Q: The target is a DNA-binding helix-turn-helix protein from Corynebacterium: MDEQGIIPTLSLQQRMRIAREHLGLTQAKMARQIGISRATYASTEQGVRQPRPEELATLAAVTGISQHWLETGEMEKGEQ

The starting nanobody, numbered sequentially rather than by an antibody scheme, is: QVQLVESGGGLVQAGGSLRLSCAASGFTSPISYTAWFRRAPGKEREFVAAIDARSGRTFYTDSVKGRFTISRDHAKNTVSLQMNSLRPEDTAVYYCATNVNGLTYSYWGQGTRVTVSA

Computed backbone of the complex, before any changes:
Amino acid sequence: MDEQGIIPTLSLQQRMRIAREHLGLTQAKMARQIGISRATYASTEQGVRQPRPEELATLAAVTGISQHWLETGEMEKGEQ
Amino acid sequence: QVQLVESGGGLVQAGGSLRLSCAASGFTSPISYTAWFRRAPGKEREFVAAIDARSGRTFYTDSVKGRFTISRDHAKNTVSLQMNSLRPEDTAVYYCATNVNGLTYSYWGQGTRVTVSA
């Protein structure tokens, strides 16, 4: 254990929400950027629906957050 | 120190074209995404286009597909947004943003104003 103790595990849905809120985007606006309905996006952030890989790629590009981190919760080592 | 400097904004008539440029300097790590966002008067900032520096894959919001082209010039470390067939609804301040190491967009320019008149 490092000196930080336990690091909370985030779900895919929590990571999506963090990415969206960091840019100040509403669910409606993010849904429009991805090309799905607001209701479909809301279900995805609630974990009822799984996002498609292309939707995650677009979300990554819109937010600037790594698609790898969105999909896995792991931080990249900067070697891409 | 990391800097992003936008240029190329101005006044243009509907149907015209503008080319925006975003010059990046001071980056020591590879850039992941470079994107353009815009803020129209009385509206919230919205995503316009992005390019993945590694793959060259481009992303566009629906309202600009077929009219705007984002591209990267490796030699000058610049990203450009070619805006064709401009419409009055494209009037906004355009911001360049970039990230490194997959973190969210942490570096932003101050913006360049684009006005499209009827």
């Amino acid at each position: 254990m490092d000196e930080q103790g336990i690091i909370p595990t985030l779900s895919l849905q929590q990571r999506m929400r963090i990415a969206r809120e960091h840019l100040g985007l509403t669910q409606a606006k993010m849904a429009r950027q991805i090309g799905i309905s607001r209701a479909t996006y809301a279900s995805t952030e609630q974990g009822v629906r799984q996002p498609r890989p292309e939707e995650l790629a677009t979300l990554a590009a819109v937010t600037g957050i790594s698609q790898h981190w969105l999909e896995t919760g792991e931080m990249e080592k900067g070697e891409q | 120190q990391v800097q992003l400097v936008e240029s190329g904004g101005g006044l243009v008539q509907a149907g015209g074209s503008l080319r925006l440029s975003c010059a990046a300097s001071g980056f020591t790590s590879p850039i992941s995404y470079t994107a353009w966002f815009r803020r129209a008067p009385g509206k919230e900032r919205e995503f316009v286009a992005a390019i993945d520096a590694r793959s060259g894959r481009t992303f566009y919001t629906d309202s600009v597909k077929g009219r705007f082209t984002i591209s990267r010039d490796h030699a000058k470390n610049t990203v450009s947004l070619q805006m064709n067939s401009l419409r009055p609804e494209d009037t906004a301040v355009y911001y360049c943003a970039t990230n490194v190491n997959g973190l969210t967009y942490s570096y932003w320019g101050q913006g360049t104003r684009v006005t499209v008149s009827a």

A: All structures and binding effects described here are computational predictions, not laboratory measurements.

Q: What happens in the first trial, with Leu103→His + Thr104→Leu + Tyr105→Asn in the binder's CDR3?

A: Leu103 grazes target Gly64 and Ile65. Thr104 rests against target His22 and Ile65 and hydrogen-bonds to the Thr63 backbone, while Tyr105 covers target Ala61 through Gly64 and bonds to the Ala61 backbone. The variant ranks far worse than the start. No reliable binding pose emerges. Losing the broad tyrosine ring may matter, but the three replacements cannot be judged separately.

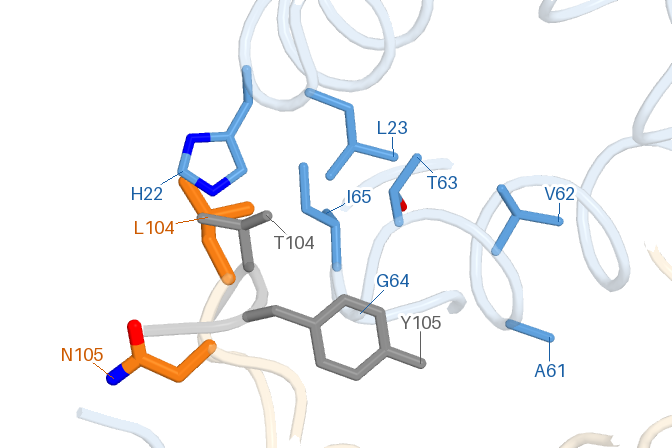
Thr104→Leu + Tyr105→Asn, with old side chains gray, new ones orange, and target residues including His22, Ala61 and Thr63 blue. Dashes in these pictures mark polar contacts in a single prediction; a bond that most other predictions lack is treated as absent in the text.

Q: What about Tyr33→Glu in CDR1?

A: Tyr33 lies against target Ala60, Ala61 and Gly64. Predicted affinity falls sharply, and the binder's placement becomes uncertain. Those small, uncharged residues probably suit a flat ring and offer a carboxylate nothing in return for shedding its water.

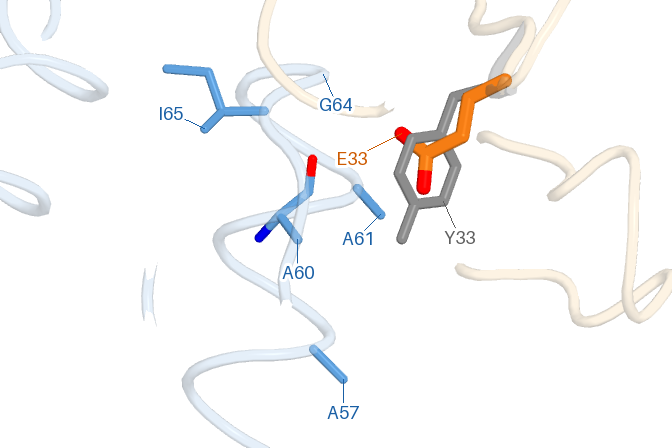
Tyr33→Glu, overlaid on the earlier pose beside target Ala60, Ala61 and Gly64.

Q: How does Asn99→Asp + Leu103→Asp + Thr104→Arg fare?

A: Asn99, also in CDR3, hydrogen-bonds to the backbone of target Gly64, and the other two sit by target Ile65. This variant badly underperforms the start in silico and has no dependable pose. Three new charges may be hard to accommodate against a largely uncharged loop.

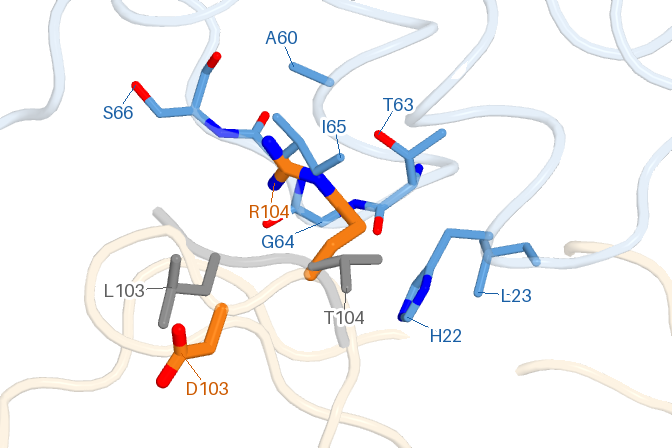
Leu103→Asp + Thr104→Arg, overlaid on the earlier pose near target His22, Gly64 and Ile65.

Q: And Arg54→Ala in CDR2?

A: Arg54 only brushes target Glu76. The ranking is essentially unchanged, so the start is kept. Alanine makes no lasting contact, which suggests that the arginine contributes little here despite the opposite charge nearby.

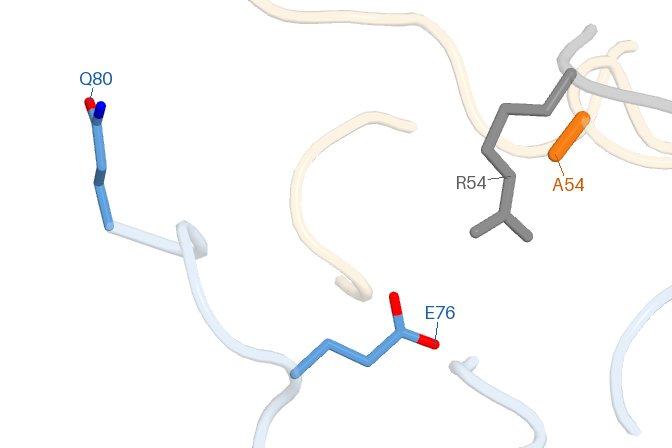
Arg54→Ala with target Glu76 and Gln80.

Q: What does Arg54→Glu + Asn99→His + Thr104→Ile do?

A: Arg54 is peripheral, but Asn99 and Thr104 bond to the target backbone at Gly64 and Thr63. Predicted affinity falls steeply, leaving no trustworthy pose. Isoleucine lacks threonine's hydroxyl and histidine is bulkier than asparagine, so a poorer fit to that loop is plausible, as is repulsion between the new glutamate and target Glu76.

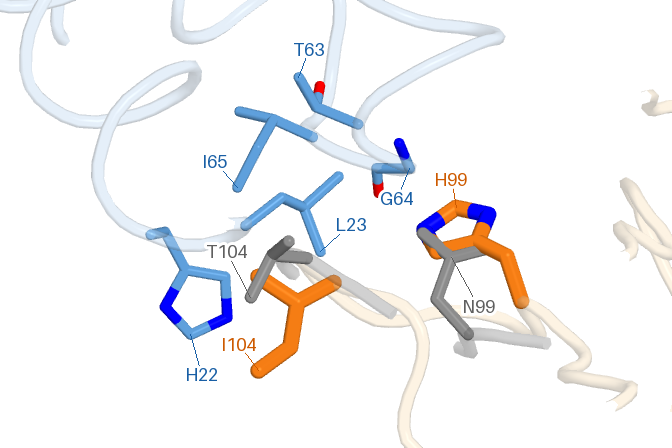
Asn99→His + Thr104→Ile near target His22, Thr63 and Gly64.

Q: What about Thr104→Gly alone?

A: This removes the side chain that touches target His22 and Ile65 and bonds to Thr63. The variant ranks better and becomes the best design so far. Gly104 forms a backbone-to-backbone hydrogen bond with target Gly64, and the backbone of binder Leu103 gains one to target His22, although binder Tyr105 stops packing against target Ala61. Glycine's small size and flexibility probably let the two main chains meet.

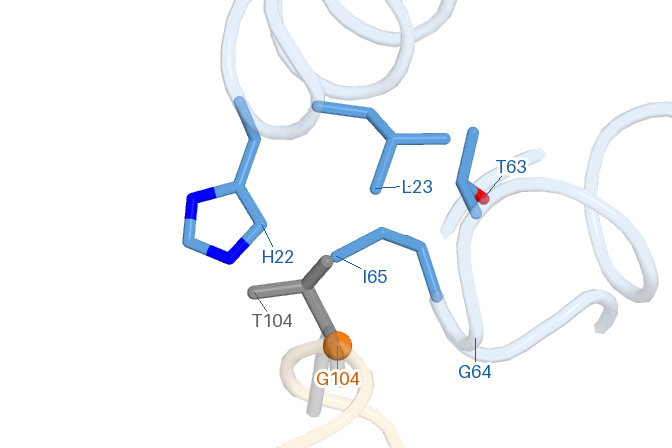
Thr104→Gly beside target His22, Thr63, Gly64 and Ile65.

Q: With Gly104 in place, how does Tyr33→Phe + Arg57→His + Phe59→Asn compare?

A: Tyr33 covers target Ala60, Ala61 and Gly64. In CDR2, Arg57 forms a salt bridge with target Glu54, and Phe59 lies on target Ala57, Thr58 and Ala61. Predicted affinity falls. Phe33 keeps only the two alanines, His57 has no stable partner, and Asn59 hydrogen-bonds to target Thr58 but gives up Ala57. Binder Arg54 also loses a salt bridge to target Glu76, and binder Leu103 its bond to His22. The lost charge pairing and packing may both contribute.

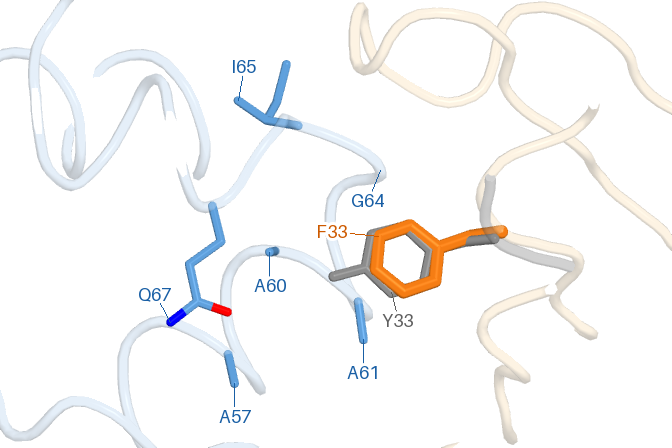
Tyr33→Phe with target Ala60, Ala61 and Gly64.

Q: And Phe59→Thr by itself?

A: The old ring spans Ala57, Thr58 and Ala61 on a target helix. The replacement underperforms in silico. Threonine reaches only Thr58 and Ala61, and binder Phe47 loses target Gln33. Binder Ala50 and Arg57 pick up contacts with target Ala61 and Ala57, respectively, but apparently cannot make up for the ring's broad nonpolar surface.

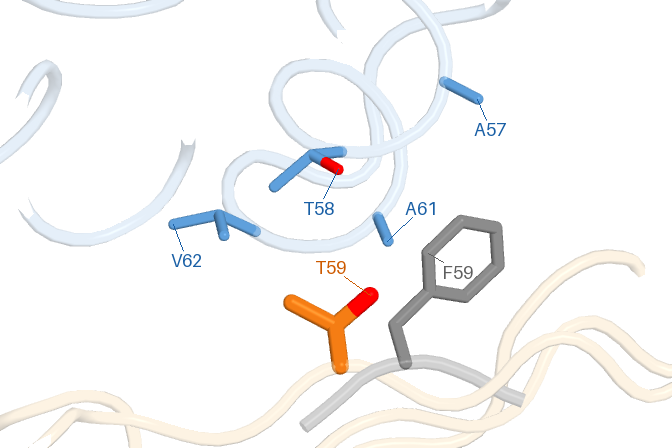
Phe59→Thr against target Ala57, Thr58 and Ala61.

Q: What comes of Tyr33→Phe + Asn101→Tyr + Gly102→Phe?

A: Tyr33 sits on the target's alanine patch. In CDR3, Asn101 skims target Met75, Glu79 and Gln80, and Gly102 pairs its backbone with that of target Ser66. Predicted affinity rises, and all three replacements carry forward. Phe33 covers the same patch, Tyr101 has no persistent contact, and Phe102 keeps the backbone bond while adding packing against Ser66. Binder Tyr105 gains packing with target Val62 and a backbone bond with Thr63. A closer CDR3 fit is the likely benefit, though no single replacement can be credited.

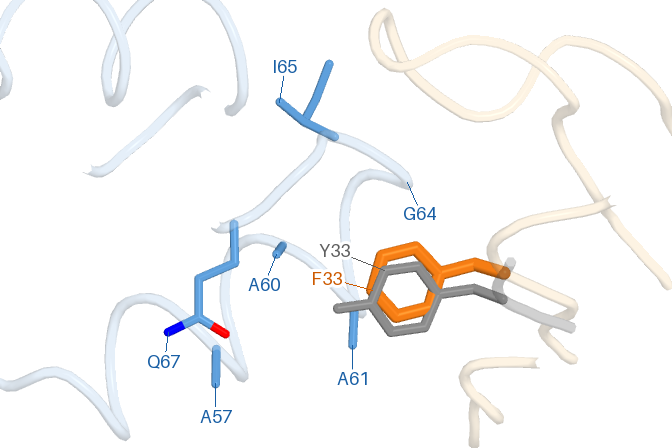
Tyr33→Phe amid target Ala60, Ala61, Gly64 and Ile65.

Q: How about Pro30→Gly + Asn99→Ser + Tyr101→Asn?

A: Neither Pro30 in CDR1 nor Tyr101 steadily touches the target, while Asn99 bonds to the backbone of target Gly64. This combination outperforms its parent in silico and is now the best design so far. Gly30 stays out of contact, Ser99 preserves the bond with a shorter side chain, and Asn101 lightly touches target Met75 and Glu79. These nearly unchanged contacts do not explain the gain.

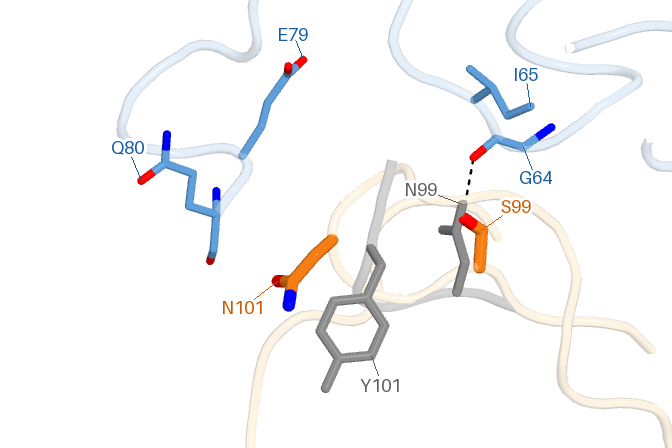
Asn99→Ser + Tyr101→Asn with target Gly64, Ile65 and Glu79.

Q: What is the effect of Phe102→Lys + Gly104→Thr + Tyr105→Phe?

A: Phe102 and Gly104 pair with the target backbone at Ser66 and Gly64. Tyr105 now contacts target Leu23 and Ala61 through Gly64, with hydrogen bonds to His22, Ala61 and Thr63. The result ranks far worse. Lys102 lies against target Trp69 and Met75, Thr104 against His22, and both backbone pairings disappear. Phe105 keeps the Thr63 bond but lacks the hydroxyl for Ala61, and binder Phe37 loses target Leu23. The thinner hydrogen-bond network is a likely cause.

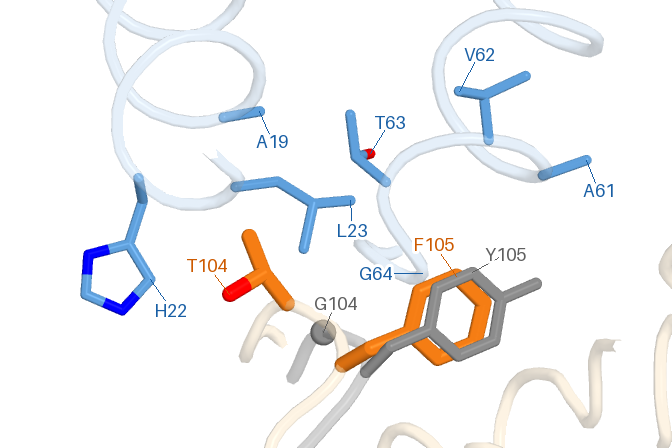
Gly104→Thr + Tyr105→Phe near target His22, Leu23, Ala61 and Thr63.

Q: And Phe102→His + Gly104→Gln + Tyr105→Lys at the same positions?

A: The old residues hold the target loop from Thr63 to Ser66. Predicted affinity falls a long way, and no convincing complex is modelled. Glutamine may crowd the backbone pairing, and lysine puts a charge where a ring meets nonpolar residues.

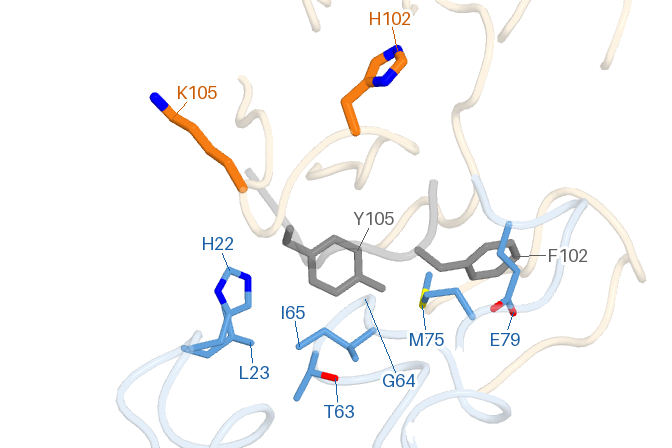
Phe102→His + Tyr105→Lys, overlaid on the earlier pose near target His22, Thr63 and Glu79.

Q: What does the reversal Phe33→Tyr show?

A: Phe33 rests on target Ala60, Ala61 and Gly64. Predicted affinity holds about level, so phenylalanine stays. Tyrosine touches the same residues, suggesting that the ring matters here and the hydroxyl adds little.

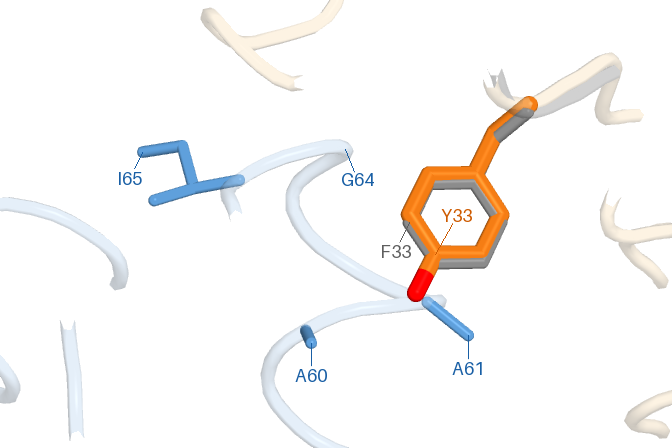
Phe33→Tyr over target Ala60, Ala61 and Gly64.

Q: Where does Phe59→Tyr + Phe102→Met + Tyr105→Gly land?

A: Phe59 covers the target helix around Thr58, Phe102 meets target Ser66 and Glu79, and Tyr105 bridges target Leu23 and the stretch around Val62. The variant underperforms severely in silico, with no reliable pose. Removing the whole side chain at 105 is a plausible cause, though this trial does not isolate it.

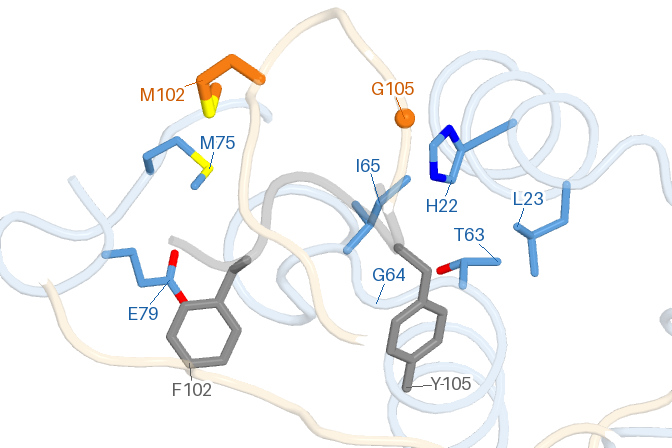
Phe102→Met + Tyr105→Gly, overlaid on the earlier pose near target Leu23, Thr63 and Glu79.

Q: What about Phe33→Tyr + Phe102→Arg + Ser106→Ala?

A: Phe33 covers the target's alanine patch, Phe102 contacts target Ser66 and Glu79, and Ser106 in CDR3 just reaches target His22. The variant ranks about the same and is not carried forward. Tyr33 and Arg102 preserve their predecessors' contacts, including the Ser66 backbone bond, while Ala106 makes no steady contact. Position 102 seems to tolerate quite different chemistry when those interactions survive.

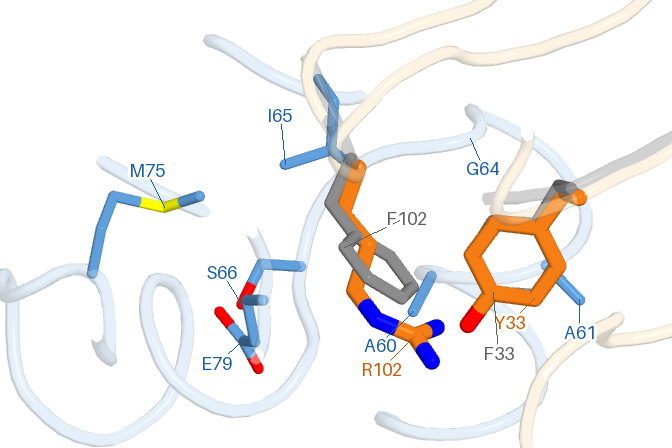
Phe33→Tyr + Phe102→Arg with target Ala60, Ala61, Ser66 and Glu79.

Q: How does Arg54→Asp + Phe59→Met + Tyr105→Asp do?

A: Arg54 grazes target Glu76, Gly78 and Glu79, while both rings pack around target Ala61. There is a large fall in predicted affinity, and the pose is unresolved. Two aromatic surfaces are gone, and the aspartates would face acidic and nonpolar neighbours respectively, so several penalties may combine.

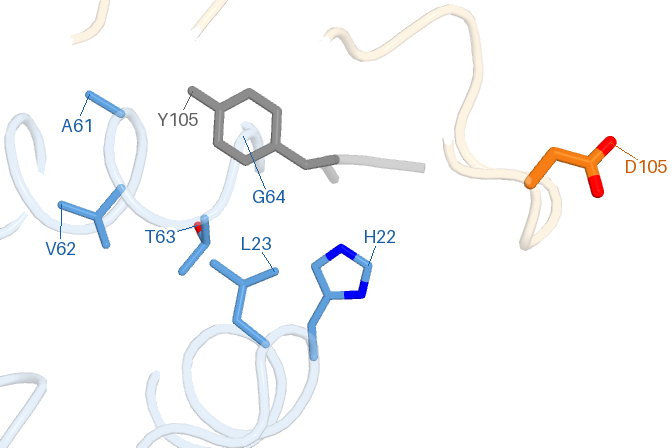
Tyr105→Asp, overlaid on the earlier pose beside target Leu23, Ala61 and Val62.

Q: What happens with Phe102→Tyr + Gly104→Arg + Ser106→Asp?

A: Phe102 and Gly104 bond to the target backbone at Ser66 and Gly64, and Ser106 brushes target His22. This ranks worse than the best design so far. Tyr102 retains the old contacts, and Asp106 finds no stable partner. Arg104 hydrogen-bonds to target His22, but the Gly64 pairing is lost, as is the bond between binder Tyr105 and target Thr63. The new bond apparently does not compensate for the lost main-chain pairing.

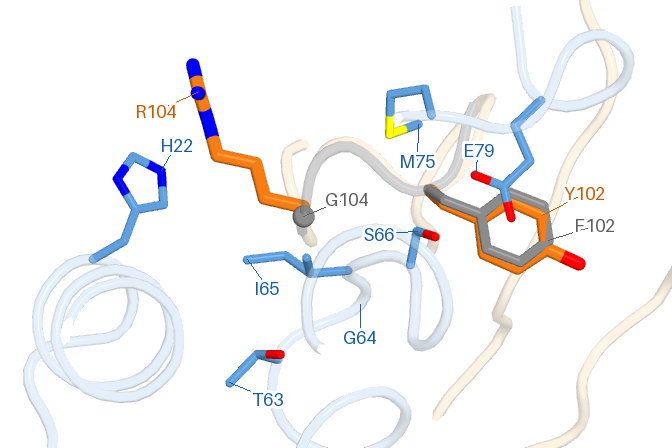
Phe102→Tyr + Gly104→Arg near target His22, Gly64 and Ser66.

Q: And Phe33→Leu + Ser99→Arg + Ser106→Ala?

A: Phe33 sits on target Ala60, Ala61 and Gly64, Ser99 bonds to that glycine's backbone, and Ser106 skims target His22. Predicted affinity falls heavily. Leu33 hardly reaches the patch, Arg99 touches Gly64 without the hydrogen bond, and Ala106 has no lasting contact. Packing with target Leu23, Gln33 and Val62 diminishes, while new contacts appear at Ala61 and Met75. The lost ring and bulky arginine may together shift how the binder sits.

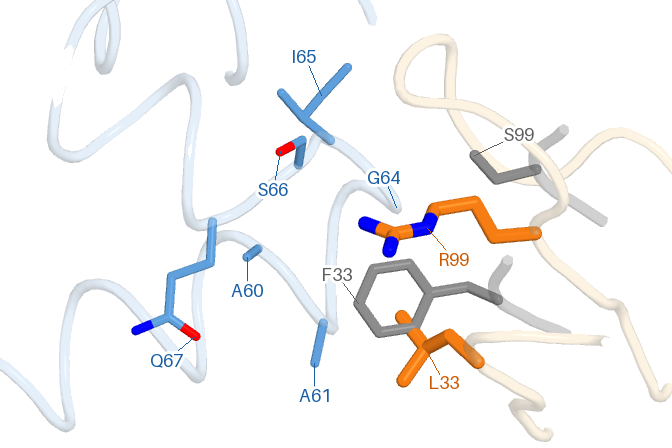
Phe33→Leu + Ser99→Arg beside target Ala60, Ala61 and Gly64.

Q: Which design is best overall?

A: The one carrying Pro30→Gly + Tyr33→Phe + Asn99→Ser + Gly102→Phe + Thr104→Gly, which ranks far better than the start and has a confidently predicted interface: QVQLVESGGGLVQAGGSLRLSCAASGFTSGISFTAWFRRAPGKEREFVAAIDARSGRTFYTDSVKGRFTISRDHAKNTVSLQMNSLRPEDTAVYYCATSVNFLGYSYWGQGTRVTVSA

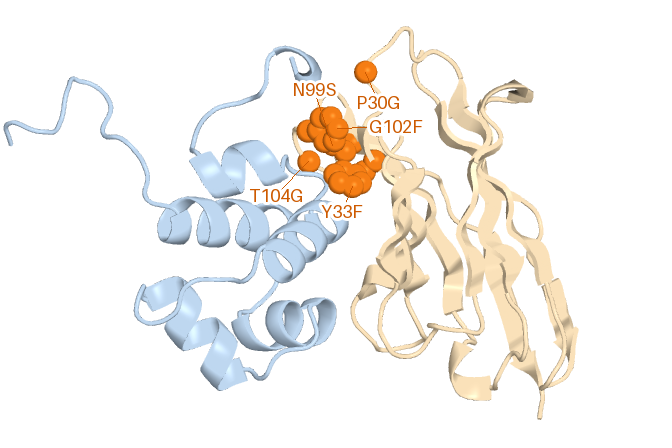
The final complex, with the target pale blue, the binder pale orange, and side chains that differ from the start as orange spheres.

Q: What does this target want from a binder?

A: The predictions favor a CDR3 that pairs its backbone with the target loop at Thr63, Gly64 and Ser66. That goes with glycine at binder position 104, a small hydrogen-bonding side chain at 99, and a residue such as phenylalanine or arginine at 102 that lies against target Ser66 and Glu79. Binder Tyr105 supplies both a ring for target Leu23 and Val62 and a hydroxyl for the Ala61 backbone.

They also favor aromatic cover for the target's alanine-rich helix, with phenylalanine or tyrosine at binder position 33 and phenylalanine at 59. Around this core, framework Phe37 meets target Leu23, framework Phe47 meets target Gln33 and Val62, and binder Glu44 and Arg57 form salt bridges with target Lys29 and Glu54.

Single replacements argue against glutamate at binder position 33 and threonine at 59. Combined replacements argue, less directly, against bulk at 99, a side chain at 104, or giving up Tyr105.